Biochemist: The target is a bacterial DUF4287 domain-containing protein: MATKPHGPASYFPSIEAKYGRTIDEWLSAMRDSGITAHKALVEWLKSEHAMGHGHATALAQYHLNPAKWAS

The starting nanobody, numbered sequentially along its chain, is: EVQLVESGGGVVQPGGSLRLSCAASGFTISNYILYWYRQAAGIERELIASIYKDGGTNYVDSVKGRFTISRDNSENTMYLQMNSLRAEDTGLYYCAALRLQRVGRSYVPPFYWGQGTLVTVSS

Structural biologist: All the structures and outcomes here are computed predictions, untested by experiment.

Biochemist: What comes of mutating the binder's tyrosine 52 to phenylalanine, glycine 56 to alanine and arginine 105 to tryptophan?

Structural biologist: Predicted binding is weaker. Tyr52 lies against target Leu27 and Arg31 and hydrogen-bonds to His63. Phenylalanine lacks the hydroxyl for that bond, but the mutant has no reliable placement, so the cause is uncertain.

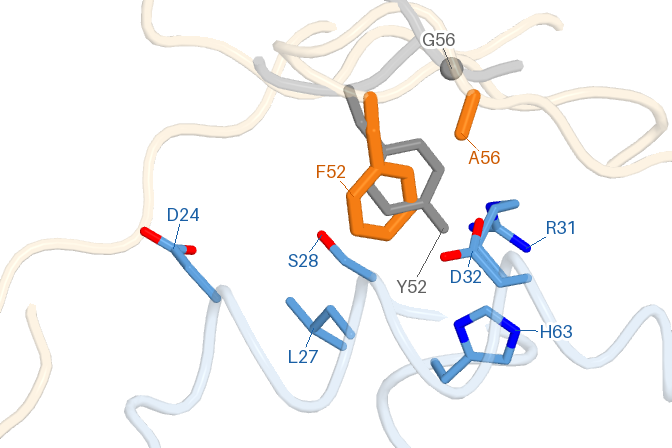
Tyrosine 52 to phenylalanine and glycine 56 to alanine near target Leu27, Arg31 and His63, with old side chains gray, new ones orange and target residues blue. These views use one predicted model apiece and draw its polar contacts as dashes; a bond that most other predictions lack is treated as absent in the text.

Biochemist: And tyrosine 52 to aspartate, aspartate 54 to tryptophan and arginine 105 to glycine?

Structural biologist: Computed binding goes down. The mutations remove Tyr52's ring and Asp54's salt bridge to target Arg31. The pose is too uncertain to show whether anything replaces them.

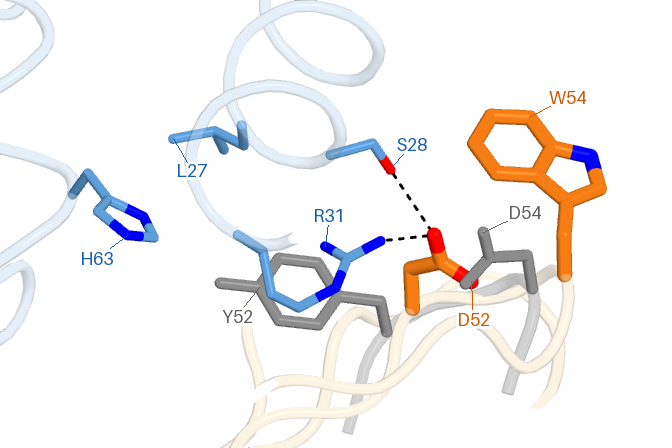
Tyrosine 52 to aspartate and aspartate 54 to tryptophan, near target Ser28 and Arg31.

Biochemist: Tyrosine 107 to histidine with proline 110 to threonine?

Structural biologist: That comes out far ahead in the prediction and becomes the parent. In CDR3, the smaller His107 keeps tyrosine's contacts with target Phe12, Pro13 and Glu16, hydrogen bond included, but loses Ile23. Thr110 only grazes target Ala70, while binder Pro109 now rests on target Tyr62 and Ala70. The loop may sit better, though neither mutation is isolated.

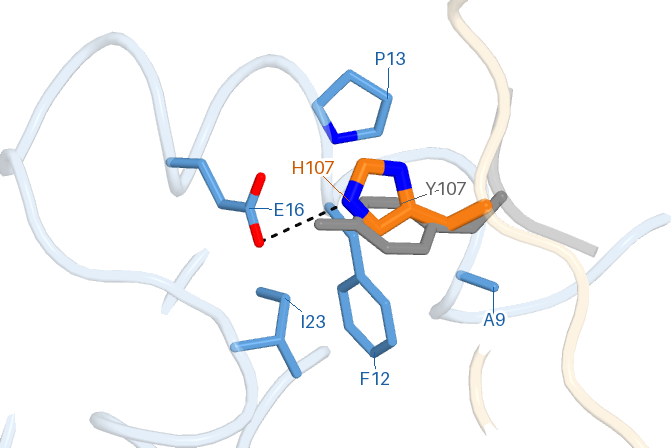
Tyrosine 107 to histidine, beside target Phe12, Pro13 and Glu16.

Biochemist: What about tyrosine 35 to isoleucine, tyrosine 52 to glutamate and glycine 56 to tyrosine?

Structural biologist: Predicted binding is much weaker, with no dependable pose. The parent's Tyr35 covers target Pro66, and its Tyr52 covers target Leu27 and Arg31, so losing both rings may be costly.

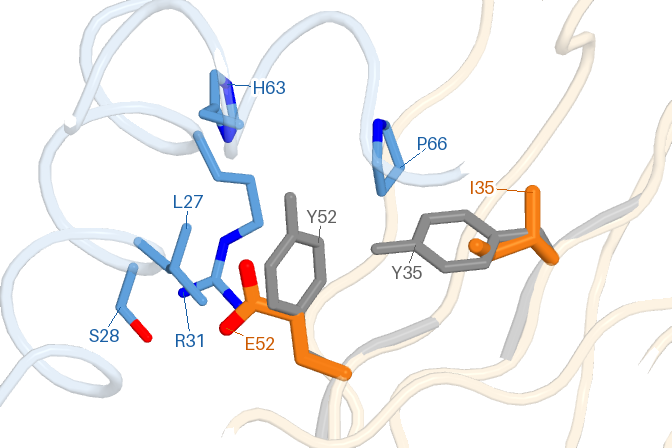
Tyrosine 52 to glutamate and tyrosine 35 to isoleucine, overlaid on the parent's pose near target Arg31 and Pro66.

Biochemist: Tyrosine 52 to serine, glycine 56 to aspartate and proline 109 to isoleucine?

Structural biologist: Computed binding drops sharply. Serine is probably too small to replace Tyr52's packing, but without a trustworthy pose the blame is unclear.

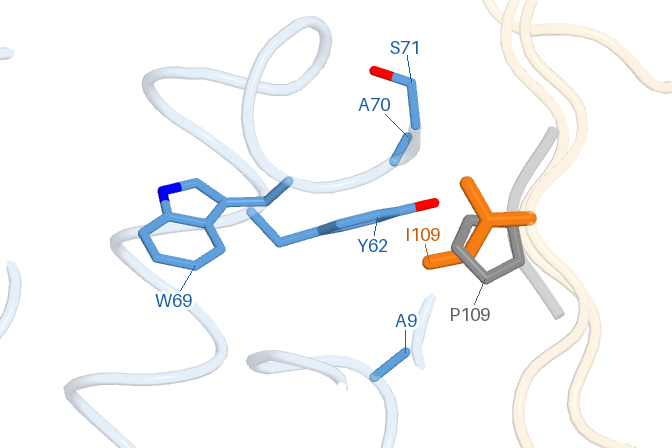
Proline 109 to isoleucine, overlaid on the parent's pose near target Tyr62 and Ala70.

Biochemist: How do histidine 107 to tyrosine and proline 109 to threonine fare?

Structural biologist: They come out behind in the prediction. Tyr107 regains target Ile23, but Thr109 only brushes target Ala9, Tyr62 and Ala70, where proline nestles. That patch seems to prefer a nonpolar partner.

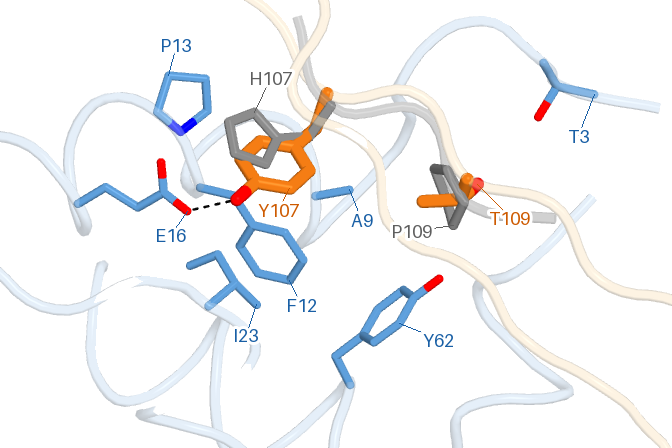
Histidine 107 to tyrosine and proline 109 to threonine, near target Ala9, Ile23 and Tyr62.

Biochemist: Leucine 100 to valine with phenylalanine 111 to leucine?

Structural biologist: Predicted binding weakens. Leu111 holds on to target Pro66, Ala67 and Ala70 and adds a backbone hydrogen bond to Ser71. The shorter Val100 loses target Phe12 and Ile23, the likelier cost.

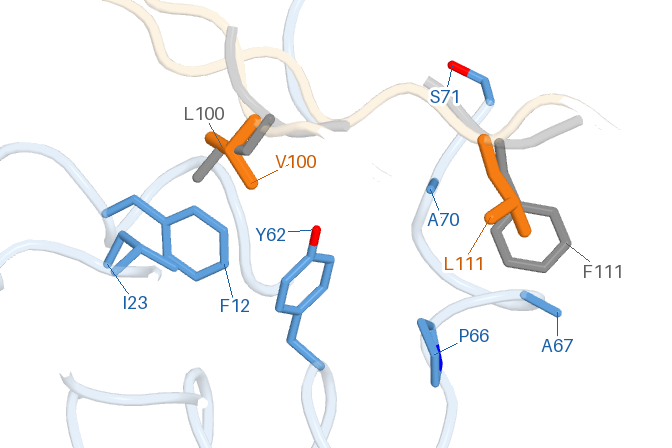
Phenylalanine 111 to leucine and leucine 100 to valine, near target Phe12, Ile23 and Pro66.

Biochemist: Aspartate 54 to glycine and glycine 56 to arginine?

Structural biologist: Computed binding falls steeply, and the placement is unreliable. Target Arg31 loses its acidic partner and may be repelled by the new positive charge.

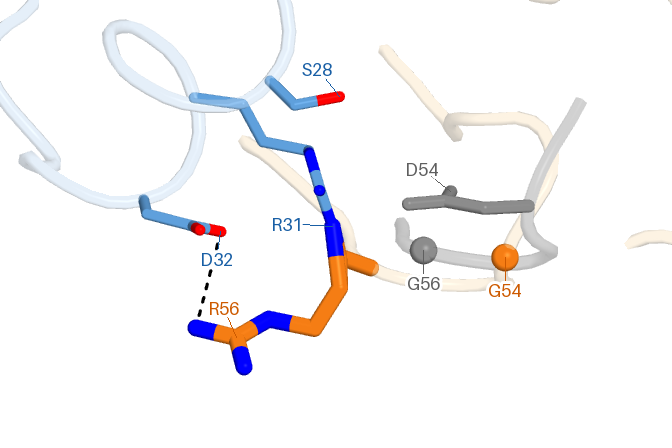
Glycine 56 to arginine and aspartate 54 to glycine, near target Arg31.

Biochemist: What of histidine 107 to tyrosine, proline 109 to alanine and threonine 110 to aspartate?

Structural biologist: The prediction puts it far behind. Tyr107 again reaches target Ile23, but little Ala109 gives up target Ala9 and Tyr62, and Asp110 makes no lasting contact. The lost packing may matter most.

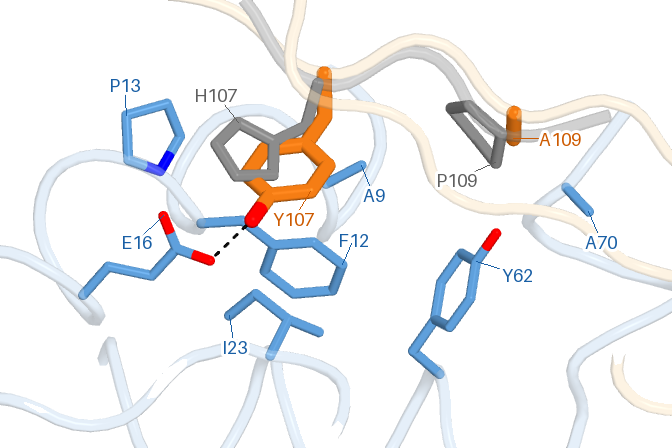
Histidine 107 to tyrosine and proline 109 to alanine, near target Ile23, Tyr62 and Ala70.

Biochemist: Leucine 98 to serine, glutamine 101 to arginine and arginine 105 to glycine?

Structural biologist: Predicted binding is stronger, making this the parent. Ser98 largely vacates target Tyr62, which binder Leu100 now contacts, and binder Pro109 gains target Trp69. Arg101 and Gly105 hardly engage the target. The gain may come indirectly, from the loop resettling.

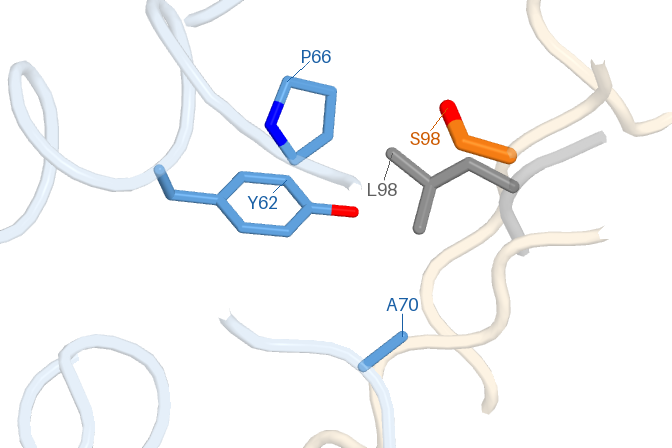
Leucine 98 to serine, near target Tyr62 and Pro66.

Biochemist: Histidine 107 to tyrosine with proline 109 to isoleucine?

Structural biologist: Computed binding is about level, so the parent stays. Ile109 covers the same nonpolar patch as proline and adds a backbone hydrogen bond to target Ser71. Tyr107 preserves the hydrogen bond to target Glu16.

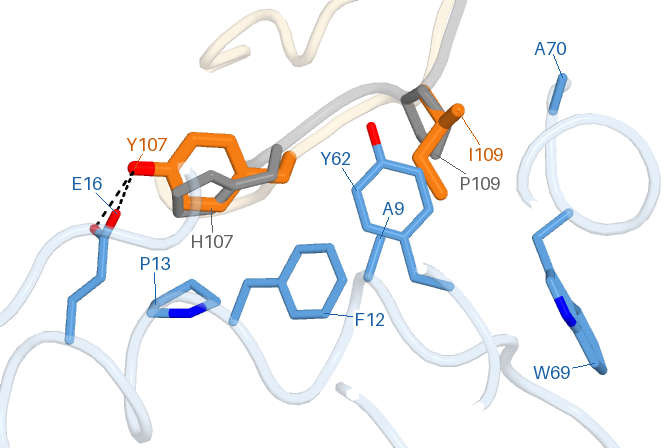
Proline 109 to isoleucine and histidine 107 to tyrosine, near target Glu16, Tyr62 and Trp69.

Biochemist: And aspartate 54 to tryptophan, serine 98 to leucine and histidine 107 to tyrosine?

Structural biologist: That lands far behind in the prediction, without a credible pose. Removing the aspartate that pairs with target Arg31 is one plausible cause.

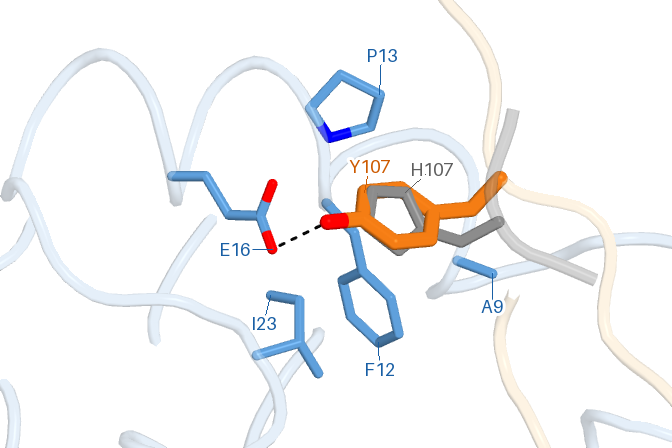
Histidine 107 to tyrosine, near target Phe12, Pro13 and Glu16.

Biochemist: Leucine 100 to phenylalanine with threonine 110 to valine?

Structural biologist: Predicted binding is far weaker. Phe100 meets target Phe12, Ile23 and Tyr62, as leucine does, but Val110 has no stable contact and binder Pro109 loses target Trp69. The bulkier ring may displace the loop.

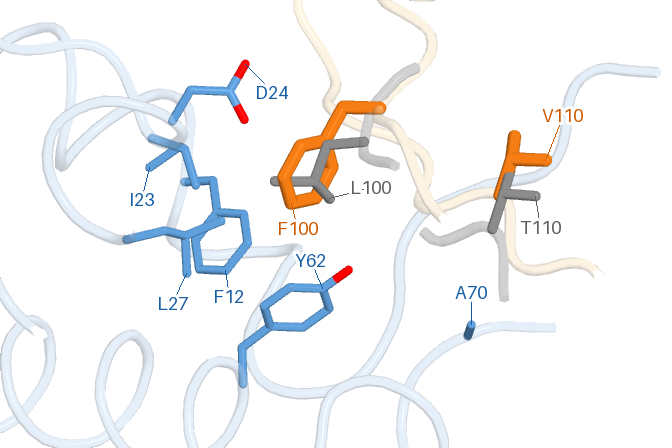
Leucine 100 to phenylalanine and threonine 110 to valine, near target Phe12, Tyr62 and Ala70.

Biochemist: How about tyrosine 52 to glutamine and histidine 107 to methionine?

Structural biologist: Computed binding declines. Gln52 hydrogen-bonds to target Ser28, Arg31 and the Leu27 backbone. Met107 keeps histidine's packing but loses the hydrogen bond to target Glu16, which, with the missing Tyr52 ring, may outweigh those gains.

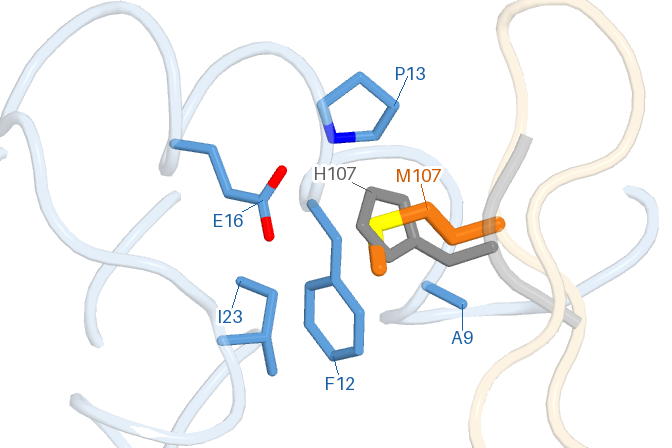
Histidine 107 to methionine, near target Phe12, Glu16 and Ile23.

Biochemist: Lysine 53 to arginine, leucine 100 to methionine and histidine 107 to lysine?

Structural biologist: It trails by a wide margin in the prediction. Lys107 forms a salt bridge with target Glu16, and Met100 keeps leucine's partners. However, Arg53 loses the bridge to target Asp24 and binder Pro109 leaves target Trp69, apparently a poor trade.

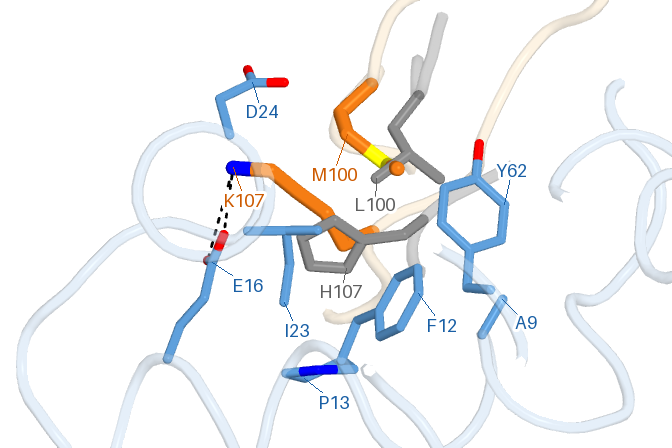
Histidine 107 to lysine and leucine 100 to methionine, near target Glu16, Ile23 and Tyr62.

Biochemist: Tyrosine 52 to phenylalanine with leucine 100 to phenylalanine?

Structural biologist: Computed binding goes down a long way. Both positions keep their partners, yet binder Pro109 loses target Tyr62 and Trp69, again suggesting crowding by Phe100.

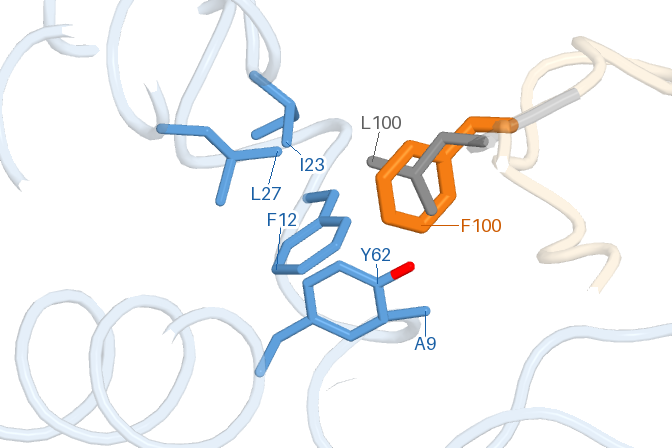
Leucine 100 to phenylalanine, among target Phe12, Ile23 and Tyr62.

Biochemist: Isoleucine 33 to threonine and aspartate 54 to glutamate?

Structural biologist: Predicted binding is much weaker. Glu54 keeps the charge but loses the bridge to target Arg31, so side-chain length probably matters. Binder Thr33 and Tyr52 also slip away from target Leu27.

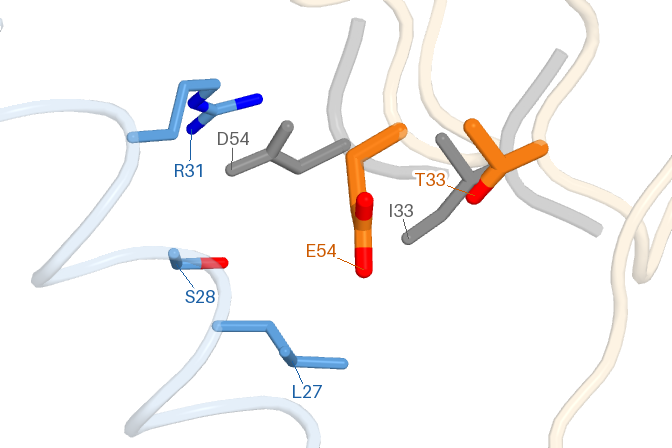
Aspartate 54 to glutamate and isoleucine 33 to threonine, near target Leu27 and Arg31.

Biochemist: Tyrosine 52 to aspartate with aspartate 54 to tryptophan?

Structural biologist: Computed binding goes up, and both mutations are kept. Asp52 takes over the bridge to target Arg31 and hydrogen-bonds to Ser28, while Trp54 spreads across target Asp24, Glu25 and Ser28. Binder Ile33 and Ser50 also engage that arginine. The same pair, with Gly105, falls behind in the starting design, so its benefit seems to depend on the other CDR3 mutations.

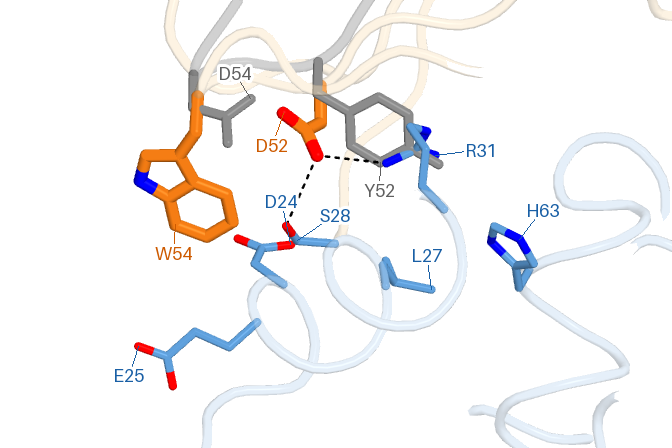
Tyrosine 52 to aspartate and aspartate 54 to tryptophan, near target Asp24, Glu25, Ser28 and Arg31.

Biochemist: Which design is best overall?

Structural biologist: That mutant, far ahead of the start in the prediction. It carries Asp52, Trp54, Ser98, Arg101, Gly105, His107 and Thr110: EVQLVESGGGVVQPGGSLRLSCAASGFTISNYILYWYRQAAGIERELIASIDKWGGTNYVDSVKGRFTISRDNSENTMYLQMNSLRAEDTGLYYCAASRLRRVGGSHVPTFYWGQGTLVTVSS

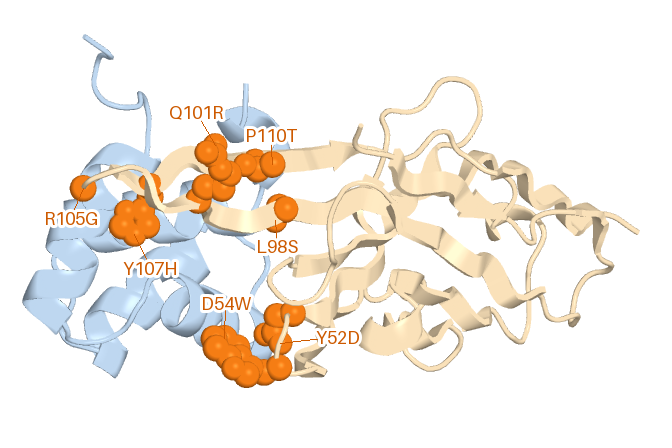
The final complex, target pale blue and binder pale orange, with side chains that differ from the start as orange spheres.

Biochemist: What does this target want from a binder?

Structural biologist: In CDR2, the predictions favor an aspartate paired with target Arg31, best as Asp52 alongside Trp54, and Lys53 facing target Asp24. In CDR3, they favor a medium-sized aliphatic Leu100 against target Phe12, Ile23 and Tyr62, and proline or isoleucine at 109 against target Ala9, Tyr62, Trp69 and Ala70. Position 107 suits a hydrogen-bonding ring, histidine or tyrosine, joining binder Arg102 at target Glu16. The binder's aromatic Tyr35 and Phe111 cover target Pro66.

The predictions disfavor leaving target Arg31 without an aspartate, replacing binder Gly56 or Leu100, and putting small or polar residues at 109. Because every mutant combines changes, these preferences remain inferences.